A nanobody on the helices and loops of a HEAT repeat protein

The surface covered by this nanobody was a patch of helices and neighboring loops on a HEAT repeat protein from Bacteroidota, where aromatic side chains lay among charged ones. The target sequence may represent a single domain of that protein.

Target: MCIDKVLSDIIAIKNGFQHILDGADGILSTYSKEQCFEFALELFKHEAYQARMLATTVLGRLATTNDDALYFLKEQVSTDENWRVQEMLAKAFDEVCKRRGYEMSLSLIEEWINDDNRM

Starting nanobody: QVQLVESGGGLVQAGGSLRLSCAASGFTSSDYSVYWYRQAPGKEREWVAAILSSGGFTRYADSVKGRFTISRDNAKNTVYLQMNSLKPEDTAVYYCNVKASDDDDDWYSYWGQGTQVTVSA

Residues are numbered sequentially along each chain, without an antibody numbering scheme. Nothing was measured in a lab: every structure was computed, and every effect was judged from the predicted interface. Each variant made one swap in the working design, the best up to that point, and was compared with it.

Carrying F57R in CDR2, the binder was predicted to bind far worse than the starting design. F57 had rested against target A90, F93, D94, I109 and W112, a mostly nonpolar patch. With arginine, no reliable binding pose emerged, probably because a flexible, charged chain was a poor substitute for the ring.

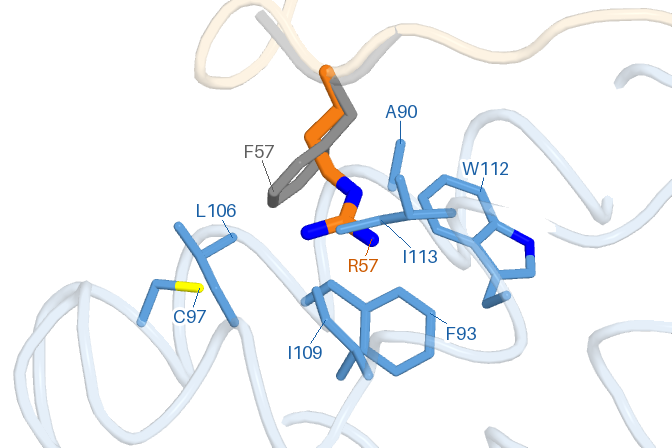
F57R laid onto the earlier pose near target F93, I109 and W112, with the old side chain gray, the new one orange and target residues blue. These views use one predicted model apiece and draw its polar contacts as dashes; the text goes by what most predictions agree on, which may be fewer bonds.

In the Y35N variant, the modelled interaction with the target was greatly weakened. Y35, in CDR1, had hydrogen-bonded to target E87 and touched M119. Asparagine can also donate hydrogen bonds but was presumably too short, and the binder could not be placed with confidence.

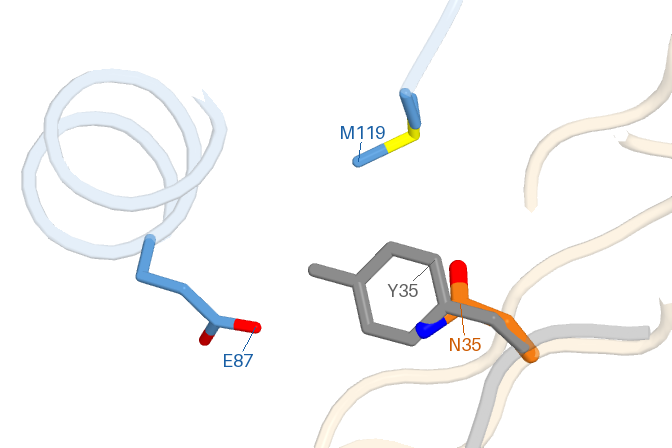
Y35N laid onto the earlier pose, with target E87 and M119.

Relative to the working design, W107R in CDR3 was predicted to strongly disfavor complex formation. The tryptophan had lain against target F17, M53, W83, R84 and E87. Arginine left the pose uncertain, plausibly because it lost that broad ring surface and brought a positive charge near target R84.

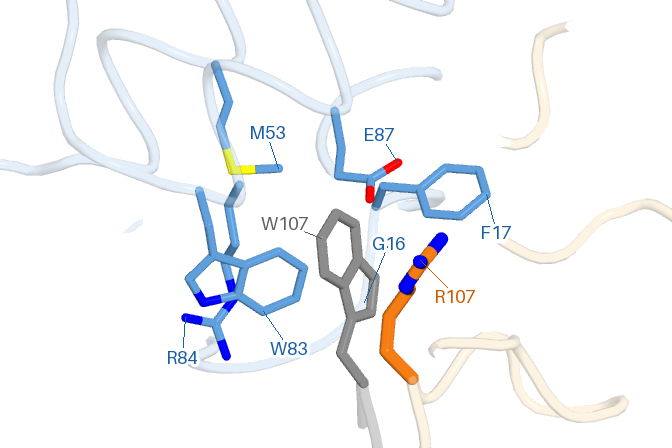
W107R among target F17, M53, W83, R84 and E87.

With S33T in CDR1, the binder was expected to bind much less well. S33 had hydrogen-bonded to target E87. Threonine kept a hydroxyl yet gave no dependable pose, so its extra methyl group may have crowded the site or turned the hydroxyl away.

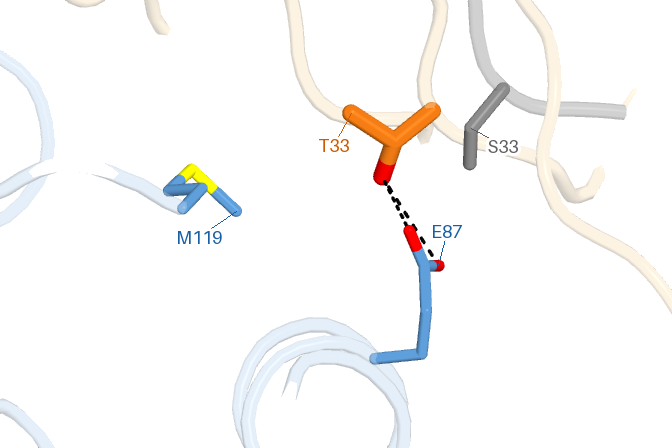
S33T beside target E87 and M119.

In the S54F variant, the predicted interaction was strengthened. This CDR2 serine had touched target A90 and K91, and phenylalanine kept both while reaching F17. Binder D105 in CDR3 also gained a backbone-to-backbone hydrogen bond with target F17 and settled against F17 and Q18. The ring likely helped by covering more nonpolar surface. S54F joined the working design.

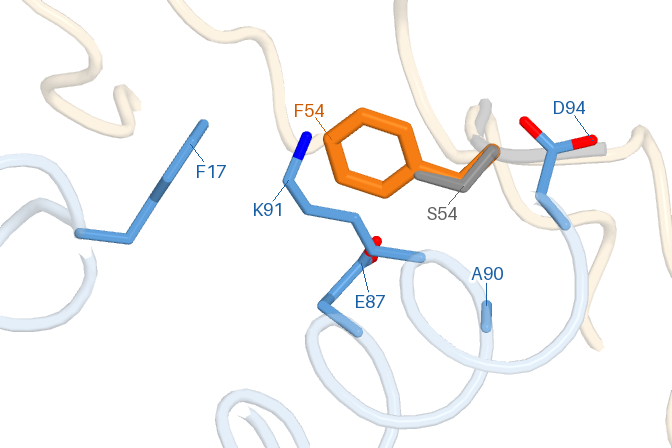
S54F with target F17, A90 and K91.

Against this new working design, R59V in CDR2 was computed to make complex formation much less favorable. R59 had hydrogen-bonded to target Q86 and the W112 backbone, leaned on W112 and M119, and formed a salt bridge with D115. Valine has neither the length nor the polar tip for that, and no convincing pose was found.

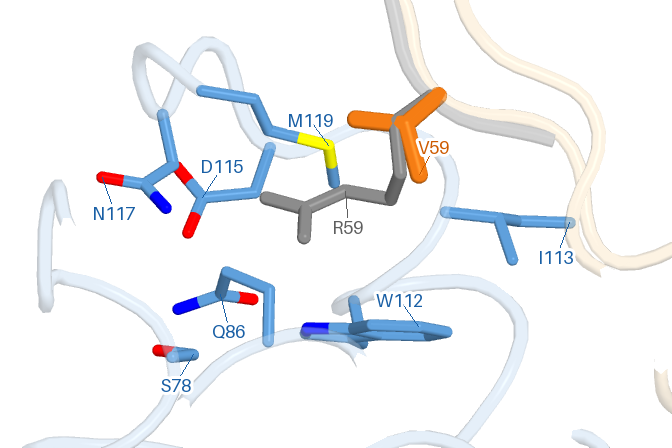
R59V laid onto the earlier pose, with target Q86, W112, D115 and M119.

Carrying L52Y in CDR2, the binder was predicted to bind better. Leucine had contacted target A90 and W112, and tyrosine added Q86 and E87. Elsewhere, binder Y35 and R59 lost touch with target M119, and R59 lost its salt bridge to D115. The ring's wider coverage apparently outweighed those losses, and L52Y was kept alongside S54F.

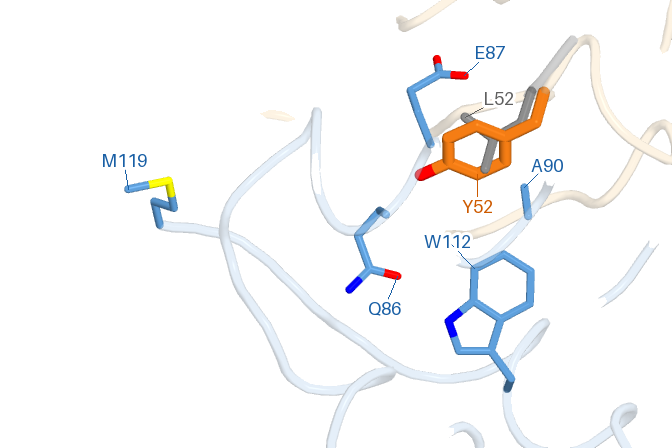
L52Y with target Q86, E87, A90 and W112.

In the F57T variant, the computed interaction was sharply weakened. F57 by then touched target L106 as well as A90, F93, D94, I109 and W112. Small, neutral threonine left the pose as unsettled as arginine had, suggesting that the patch needed nonpolar bulk.

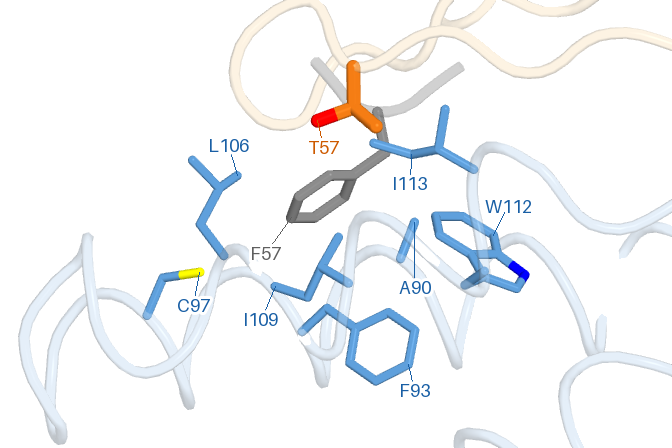
F57T facing target A90, F93, L106, I109 and W112.

Relative to the working design, K99Y in CDR3 seemed in the prediction to strongly disfavor the complex. K99 had lain against target W83, and tyrosine produced no trustworthy pose. Lysine's flexibility or charge may have suited this spot near target E87, but the contacts did not settle why.

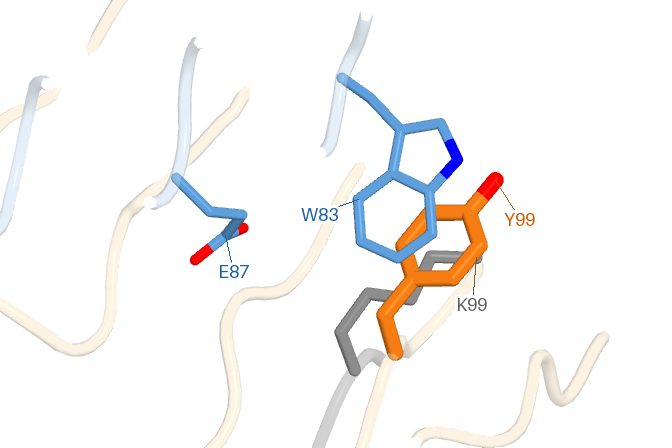
K99Y beside target W83 and E87.

With Y52V, the binder was expected to bind far more weakly. The tyrosine had spanned target Q86, E87, A90 and W112, whereas with valine the binder found no clear placement. Since leucine had served and tyrosine had done better, reach probably mattered more here than hydrophobicity alone.

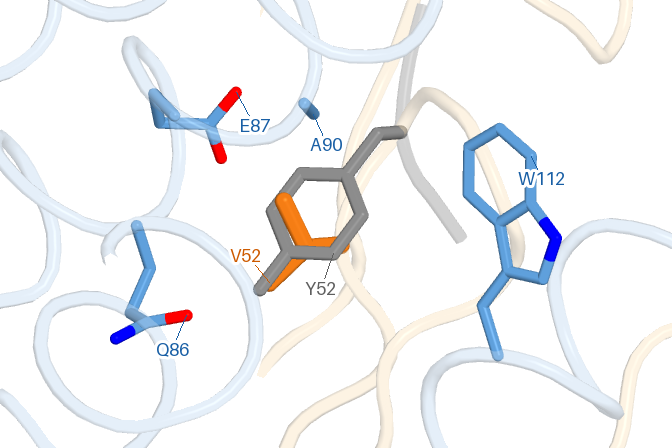
Y52V with target Q86, E87, A90 and W112.

In the Y35T variant, the modelled interaction was weakened. In the working design, Y35 touched target W83 and hydrogen-bonded to E87, but threonine made no lasting target contact. New contacts from binder F57 to target C97 and from binder K99 to target E87 apparently did not make up the loss.

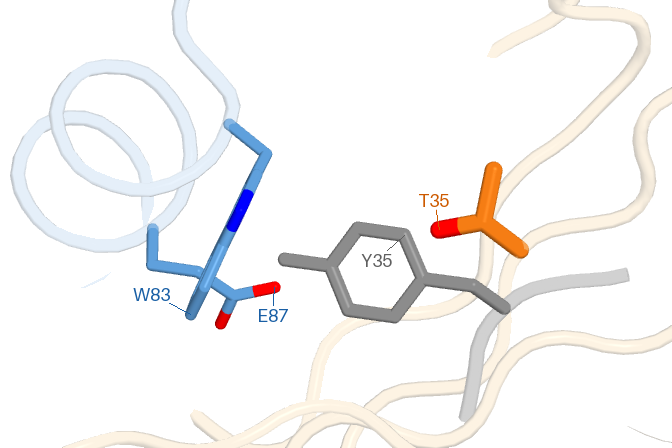
Y35T near target W83 and E87.

Compared with the working design, G55K in CDR2 was predicted to disfavor complex formation heavily. The glycine had only grazed target D94. Lysine might have paired with that aspartate, yet no credible pose resulted. The contacts did not explain this, though the loop may have needed a backbone shape that glycine adopts most easily.

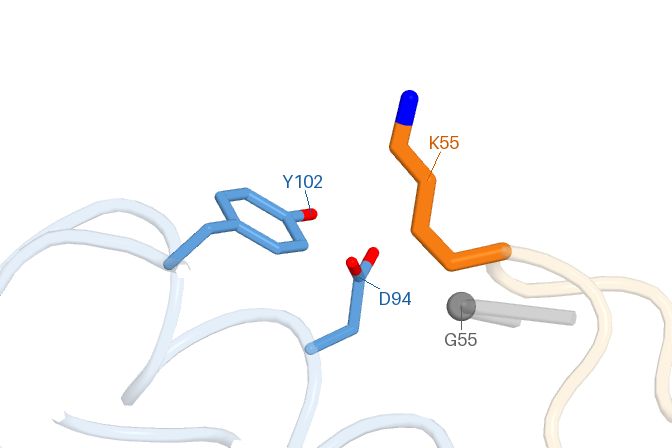
G55K laid onto the earlier pose, with target D94 and Y102.

Carrying R59L, the binder was computed to bind far worse. R59 had been resting on target Q86 and W112. The variant took a different pose, in which leucine only brushed A90, M104 and I109. Together with the valine result, this suggested that a shorter, purely nonpolar chain could not stand in for arginine.

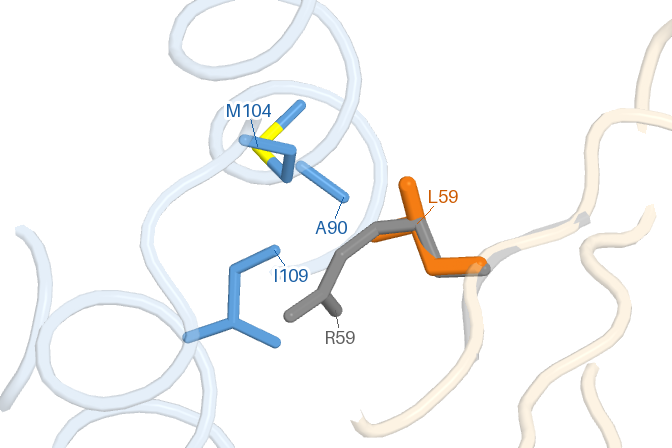
R59L with the old binder laid onto the new pose, near target A90, M104 and I109.

When Y35N was tried again, now alongside L52Y/S54F, the predicted interaction was greatly weakened. Asparagine lost the contacts with target W83 and E87 and only skimmed M119. The added CDR2 rings evidently could not compensate, and the contacts did not show why asparagine fared worse than threonine.

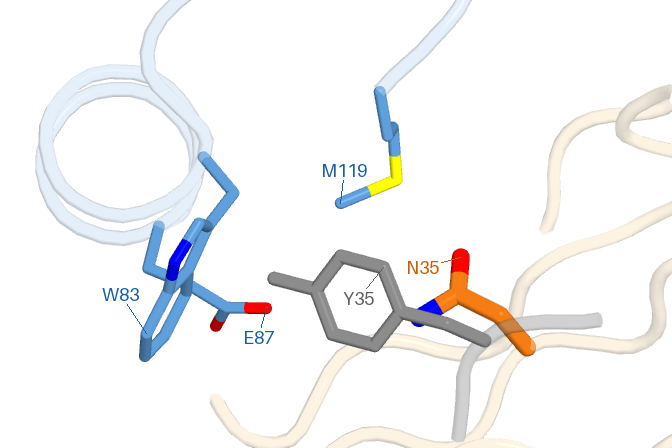
Y35N with target W83, E87 and M119.

Relative to the working design, Y35F was expected to make the complex much less favorable. Phenylalanine, which lacks only tyrosine's hydroxyl, touched target M119 in place of W83 and E87, while binder F57 picked up target C97. Taken together, the swaps at 35 implied a need for a hydroxyl held far enough out to meet E87.

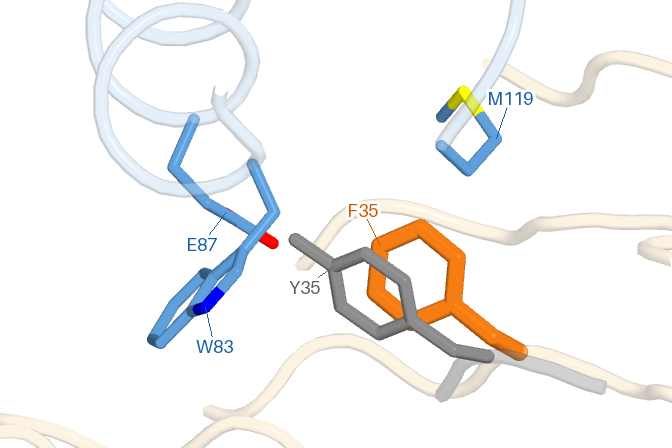
Y35F with target W83, E87 and M119.

With D105N in CDR3, the binder was predicted to bind better. Asparagine kept the backbone hydrogen bond to target F17 and the packing against F17 and Q18, and added a hydrogen bond to Q18. The amide can donate as well as accept, which may explain the gain, though removing a charge from an acidic loop could also have helped. The swap was kept.

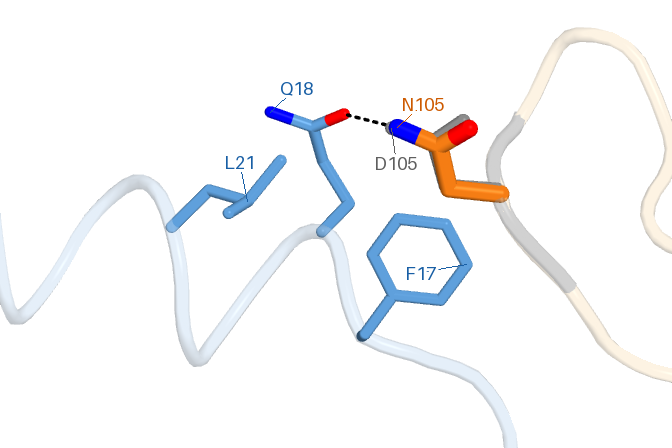
D105N with target F17, Q18 and L21.

The best design overall carried L52Y/S54F/D105N. It was predicted to bind far better than the start, with a confidently modelled interface.

Final nanobody: QVQLVESGGGLVQAGGSLRLSCAASGFTSSDYSVYWYRQAPGKEREWVAAIYSFGGFTRYADSVKGRFTISRDNAKNTVYLQMNSLKPEDTAVYYCNVKASDDDNDWYSYWGQGTQVTVSA

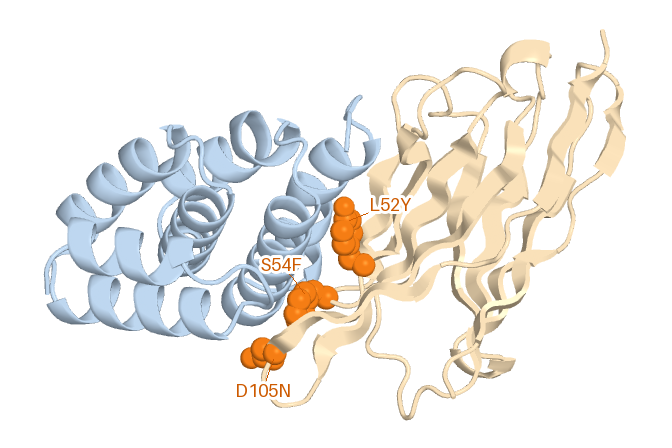
The whole final complex, with the target pale blue, the binder pale orange and the side chains that differ from the start as orange spheres.

The predictions favored a binder that covered this target with aromatic rings: F57 on the patch around target F93, I109 and W112, W107 among target F17, M53 and W83, Y52 across target Q86, E87 and A90, and F54 reaching target F17. They also favored well-placed polar groups, with the hydroxyls of binder S33 and Y35 meeting target E87, and the amide of binder N105 meeting target Q18. Long, positively charged side chains were preferred at binder 59, by target Q86 and W112, and at 99, by target W83. The changes they argued against were shrinking 35, 52, 57 or 59, removing the hydroxyl at 35, trading the rings at 57 or 107 for arginine, and adding bulk at 33, 55 or 99.